# Designing a minibinder for a bacterial rhodanese-like domain-containing protein

Target sequence: MTTRKWYLPALASLVFGVLGCSERKVDNRDIEFIGLTQLRVLMDEARGNPDKLLLIDPRIASEFAAGHLPGAVNIRLPEVDRAAGRDPMIARHSHIVVYGNDPGSAVAQGMTKKLISRRYKNVRMFAGGIAEWRKAGFALEQSAPEPGG

Starting binder: MSDKDSEIFDSLIDEFYEILASNPSESGKKEGKSLLDRIISEFGPSSSQRRELELDFEDYVIINVLRPRQ

Predicted starting complex, target first:
Amino acid sequence: MTTRKWYLPALASLVFGVLGCSERKVDNRDIEFIGLTQLRVLMDEARGNPDKLLLIDPRIASEFAAGHLPGAVNIRLPEVDRAAGRDPMIARHSHIVVYGNDPGSAVAQGMTKKLISRRYKNVRMFAGGIAEWRKAGFALEQSAPEPGG
Amino acid sequence: MSDKDSEIFDSLIDEFYEILASNPSESGKKEGKSLLDRIISEFGPSSSQRRELELDFEDYVIINVLRPRQ
């Protein structure tokens, strides 16, 4: 009889744990933004402490290879969406910043909302993206695409 | 765009990417294409948004329908 009573607290914990693993309801109004100046400060700090910033470029691999913000990592939205819970590699960073091509980037908005819904901390969007970075006169990094042959 | 139209637009975008992420099949391809066409025709996204959505859909077809993940 007494062993059966622990069942209710454990069941409540399981339900709460499932809600904790379930995505939080998020829309575009929940997106927090970071400006170019603040982003550059984080990028500079991350050179001395790589866990300070994860800079996510959610664009297709060919766009990423052609030019991306210095130190950005190409992480695609399906990779995050399929993950069971939070990815420890992403979660260990103090700040997570997502950007796209320009302020209207749907994939950047979608990635930002997905990360917030998965309860990653300190997730922000650099709305100006590639367009603002280039307009400000900063260089992009390039990656050699994997050779097809 | 009104606040209600903007909420519908954002909701359709979210649904589009959820399909791309979760439904690696011919039915997912058809459903995703239907949503993409609806988003374009009913809301007229900017040329850069439209191009991005189209590129993401094409990438989905190559990676998730033709060569599905295990």

Every structure and outcome described here is a computational prediction, not a measurement.

## Helix 3 and the target's Asp102 to Val107 stretch

The first trial combines S48Q and L55I, both in the binder's helix 3. Ser48 hydrogen-bonds to the target's Asp102, and Leu55 rests against the target's Ile60. The result is a large predicted loss, with no reliable placement of the binder. Glutamine may be too long for the serine's spot, or the branched isoleucine may suit the helix poorly, but the two effects cannot be separated.

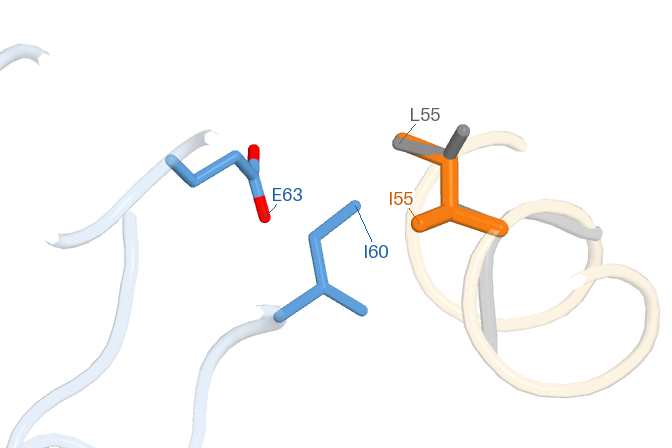
L55I overlaid on the parent's pose near Ile60 and Glu63, with the old side chain gray, the new one orange and target residues blue. Each close-up shows one of several predicted models, with close polar atoms joined by dashes; the text counts only contacts that most of the models share.

Next comes E52S. The binder's Glu52 lies against the target's Ser105 and Val107, and hydrogen-bonds to Ser105 and the backbone of Ala106 and Val107. The predicted effect is strongly negative, and no dependable pose emerges. A carboxylate is well suited to the exposed backbone NH groups where a helix begins, and serine is probably too short to reach them.

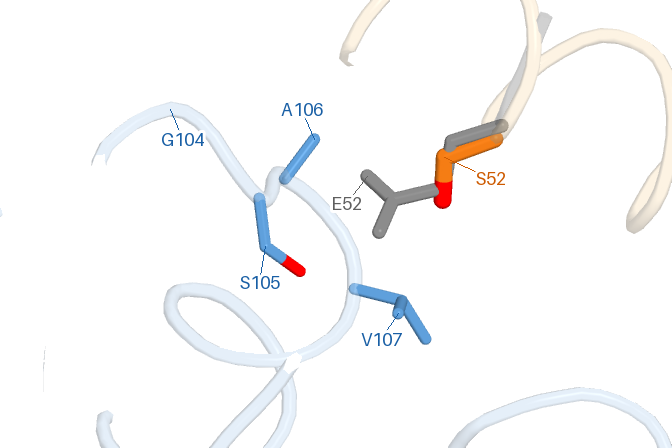
E52S overlaid on the parent's pose, beside target residues Gly104 to Val107.

## Helix 1 and the target's Asp81 and Asn28

A21S and I63K are tried together. In helix 1, the binder's Ala21 touches the target's Pro78 and Asp81, and its backbone hydrogen-bonds to Arg82. Ile63, in helix 3, has no lasting contact with the target. The pair comes out far ahead in the prediction and is carried into the parent sequence, the best design so far. Ser21 keeps only the Asp81 contact, and Lys63 makes no stable one. The binder's Asn23 now hydrogen-bonds to the target's Arg82, while its Glu18 forms a salt bridge with the target's Lys114 and approaches the like-charged Asp81. These neighbors may contribute, but neither mutation can be credited alone.

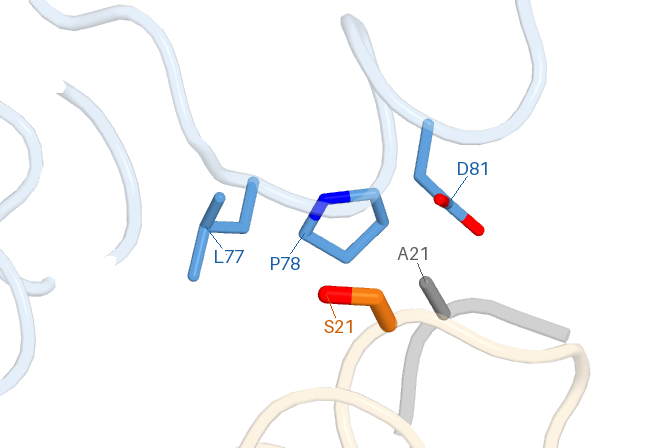
A21S with the target's Leu77, Pro78 and Asp81.

E15P alters a helix 1 glutamate that makes no consistent target contact. It brings a large predicted loss. Pro15 makes none either, but the pose shifts: the binder's Phe9 meets the target's Gln109, and its Asp10 loses a hydrogen bond to the target's Asn28. Proline lacks a backbone NH and probably distorts the helix.

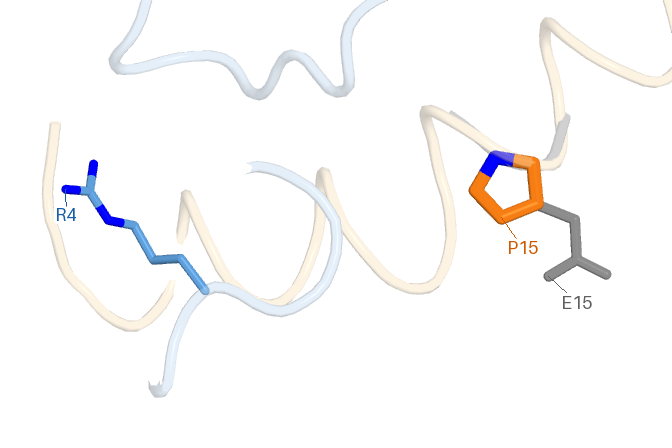
E15P with the target's Arg4.

The next trial pairs D10Y, at the aspartate bonded to the target's Asn28, with E15Q. This variant falls far behind in the prediction. Tyr10 lies against the target's Asn28 and Gln109 without the hydrogen bond, and Gln15 has no steady partner. The binder shifts, bringing Ser21 onto the target's Pro78 and breaking its Glu18 and Asn23 links to Lys114 and Arg82. The bulky ring may displace helix 1, though Glu15 could also matter, since the pose moves both times it is replaced.

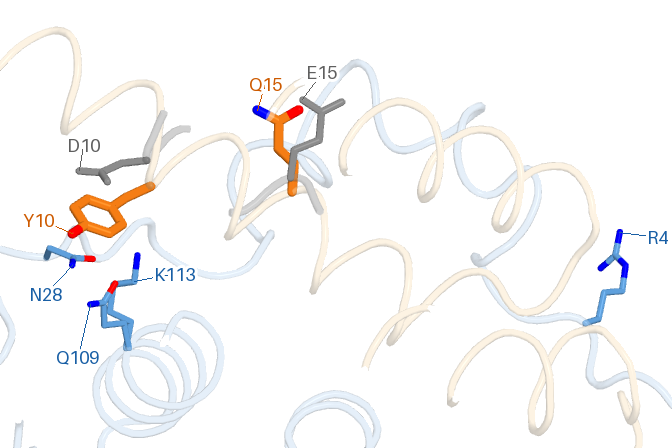
D10Y and E15Q with the target's Arg4, Asn28, Gln109 and Lys113.

## Helix 3 at the target's Arg76 and Ser105

D56Q replaces a binder aspartate that forms a salt bridge with the target's Arg76. The predicted effect is heavily negative. Gln56 hydrogen-bonds to Arg76 and the backbone of the target's Pro58, and touches Val107. The binder's Leu55 gains contact with the target's Glu63, while the Glu18 and Asn23 links disappear. Either the lost charge or the added length could outweigh the new contacts.

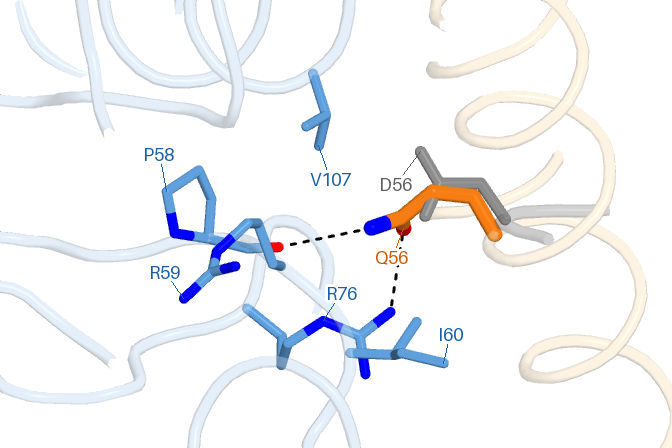
D56Q with the target's Pro58, Arg59, Ile60, Arg76 and Val107.

E52L returns to the glutamate bonded to the target's Ser105 to Val107 segment. A large predicted loss follows, and the binder cannot be positioned with confidence. Leucine offers bulk but accepts no hydrogen bonds with its side chain, which suggests that filling this space is not enough.

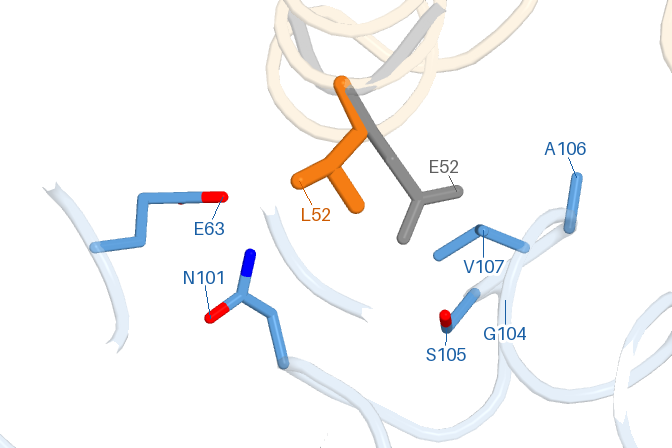
E52L overlaid on the parent's pose, with the target's Glu63, Asn101 and Gly104 to Val107.

## The flanks at the target's Lys114 and Asp102

E18D shortens the binder glutamate that pairs with the target's Lys114 and sits near Asp81. The prediction is essentially unchanged, and the parent sequence stays. Asp18 has no regular target contact, and the binder's Asn23 loses its bond to Arg82. Those links may be worth little, or relief from repulsion with Asp81 may offset their loss.

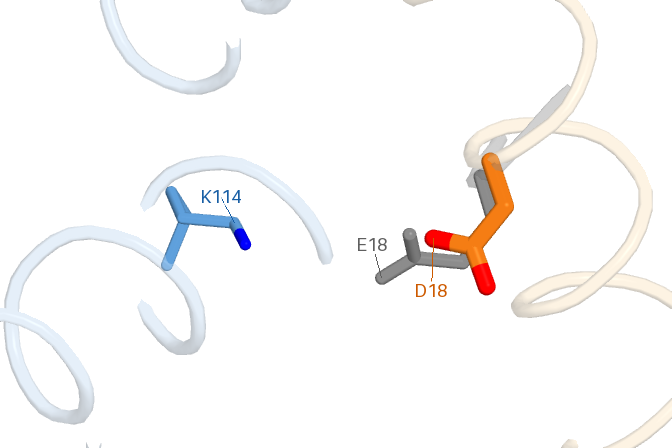
E18D with the target's Lys114.

S48Y changes the binder serine that hydrogen-bonds to the target's Asp102. The variant lands far behind in the prediction and has no trustworthy pose. Tyrosine also carries a hydroxyl, but much farther from the backbone. Together with the earlier glutamine variant, this suggests a position with room for only a small side chain.

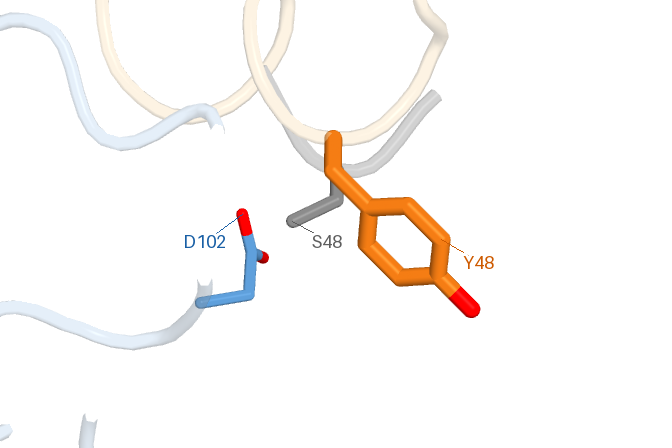
S48Y with the target's Asp102.

## The target's Leu77 and Val107 patch

Y17H and E52A are made together. The binder's Tyr17 covers the target's Leu77, Ala106 and Val107, while Glu52 supplies the hydrogen bonds described earlier. The predicted effect is sharply negative, and the binder's placement is uncertain. Losing Glu52 could account for this, so little can be concluded about histidine.

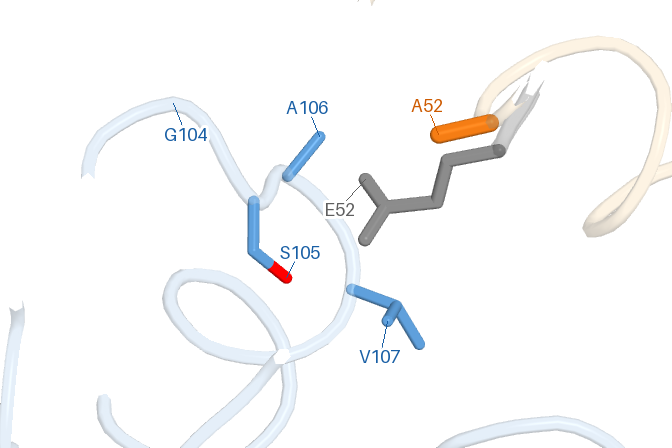
E52A overlaid on the parent's pose, beside target residues Gly104 to Val107.

Y17L changes only the tyrosine on that nonpolar patch. It yields a clear predicted gain and joins the parent sequence. Leu17 touches just the target's Leu77, the binder's Ser21 picks up Pro78, and the Glu18 and Asn23 links are lost. The contacts do not readily explain the gain, but a smaller aliphatic side chain may let helix 1 sit more comfortably.

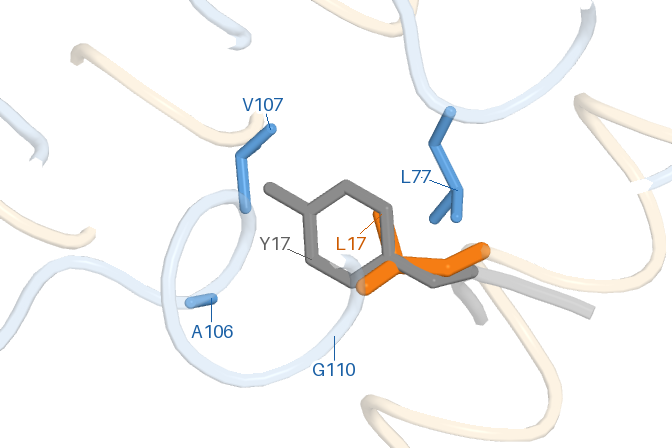
Y17L with the target's Leu77, Ala106, Val107 and Gly110.

L17Y and S21A then restore two starting residues, replacing the leucine on the target's Leu77 and the serine on Pro78 and Asp81. The pair comes out behind in the prediction. Tyr17 again reaches Leu77, Ala106 and Val107, while Ala21 touches only Asp81. The binder's Lys63 moves near the target's like-charged Arg76, and its Glu18 leaves Asp81. The loss fits a preference for leucine at 17, leaving the role of Ser21 unresolved.

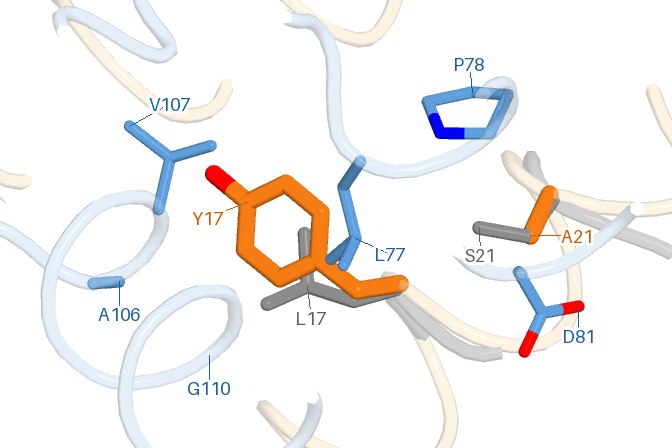
L17Y and S21A with the target's Leu77, Pro78, Asp81, Ala106, Val107 and Gly110.

## Helix 3 between the target's Arg76 and Gly104

D56N removes the charge from the binder aspartate paired with the target's Arg76. The predicted effect is clearly positive, and Asn56 enters the parent sequence. It hydrogen-bonds to Arg76. The binder's Leu17 now also reaches the target's Val107, the backbone of its Ser22 bonds to Arg82, and its Glu18 moves away from Asp81. Charge seems dispensable here, perhaps because the binder's Asp59 also pairs with Arg76. That points to length as glutamine's problem.

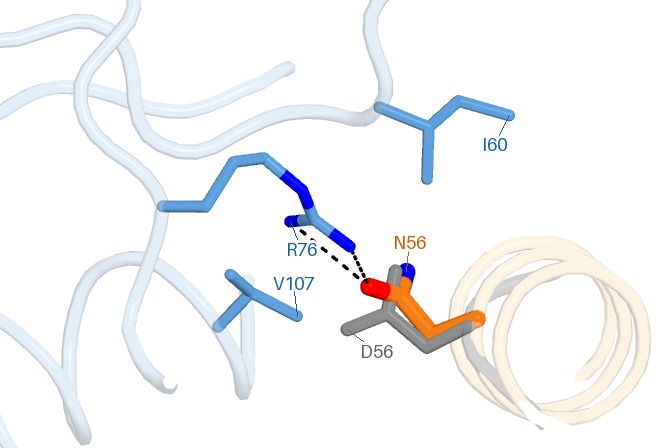
D56N with the target's Ile60, Arg76 and Val107.

Q49F replaces a binder glutamine that lies on the target's Gly104 and hydrogen-bonds to its backbone. The prediction shows a large loss and no convincing pose. Phenylalanine cannot make that bond, and its ring may crowd the loop.

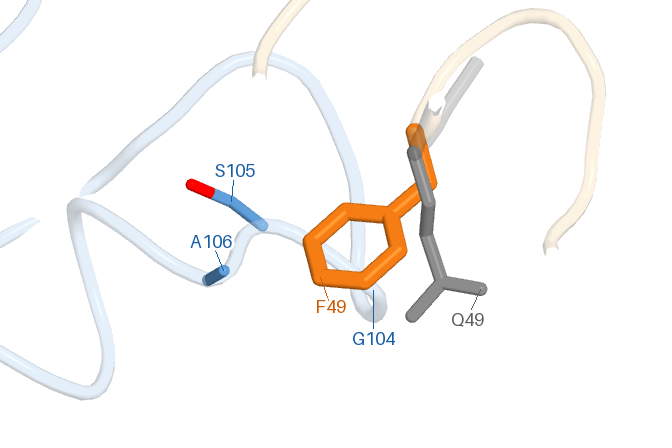
Q49F overlaid on the parent's pose, with the target's Gly104, Ser105 and Ala106.

S21H is combined with E52L. The binder's Ser21 now touches the target's Pro78 and Asp81 and bonds to Arg82 through its backbone, while Glu52 holds Ser105 to Val107. This design trails far behind in the prediction, without a reliable pose. E52L alone gave a similar outcome earlier, so His21 cannot be judged.

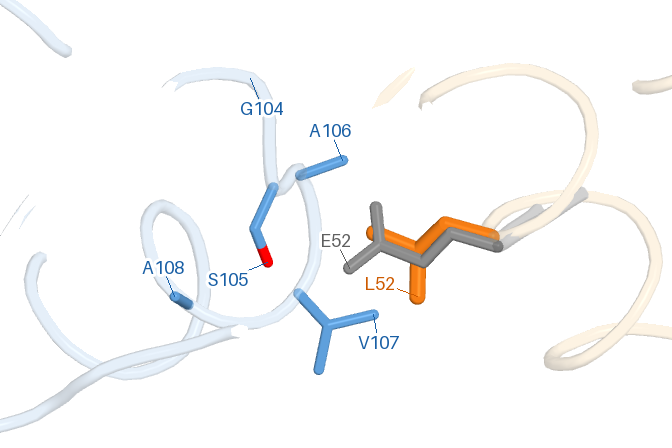
E52L overlaid on the parent's pose, beside target residues Gly104 to Ala108.

N56Q lengthens the binder asparagine that hydrogen-bonds to the target's Arg76. The outcome is a clear predicted loss. Gln56 keeps the bond and touches the target's Val107, while the binder's Leu17 loses its own Val107 contact. Both amides are neutral, so the extra methylene is the likely cause, perhaps by competing with Leu17 for space.

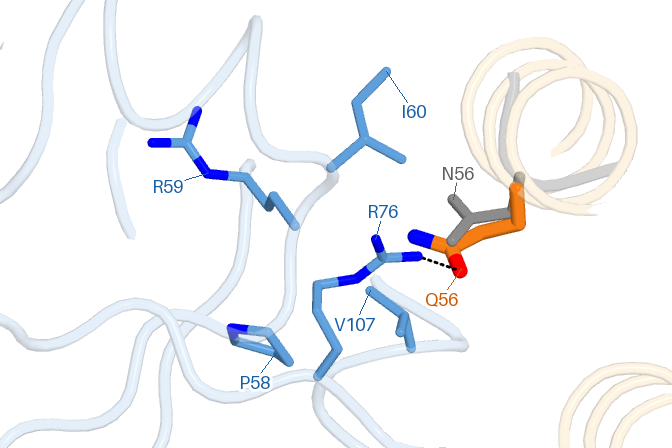
N56Q with the target's Pro58, Arg59, Ile60, Arg76 and Val107.

## What the target asks of a binder

The best design carries Y17L, A21S, D56N and I63K. It comes out far ahead of the start in the prediction, with a confidently modelled interface.

Final binder: MSDKDSEIFDSLIDEFLEILSSNPSESGKKEGKSLLDRIISEFGPSSSQRRELELNFEDYVIKNVLRPRQ

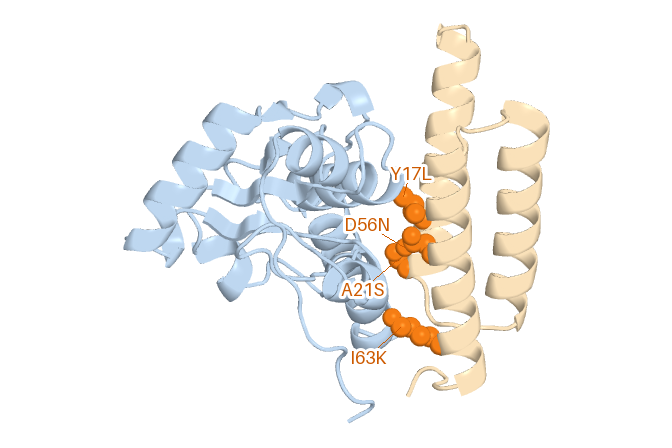
The final complex, with the target pale blue, the binder pale orange and side chains that differ from the start as orange spheres.

On the binder's helix 3, the predictions favor glutamate at 52, bonded to the target's Ser105 and the Ala106 and Val107 backbone. Beside it they favor a small hydroxyl at 48 for Asp102 and glutamine at 49 for the Gly104 backbone. The target's Arg76 is best met by a short amide at binder position 56, with Asp59 supplying the salt bridge.

On helix 1, they favor leucine over tyrosine at 17, against the target's Leu77 and Val107. The small Ser21 sits by Pro78 and Asp81, although its benefit is never separated from that of Lys63. The binder's Asp10 bonds to the target's Asn28, and its untested Glu7 and Asp14 pair with Arg29 and Lys113.

The predictions argue against replacing the binder's Glu52, placing aromatic rings at 48 or 49, lengthening residue 56 to glutamine, or putting proline within helix 1.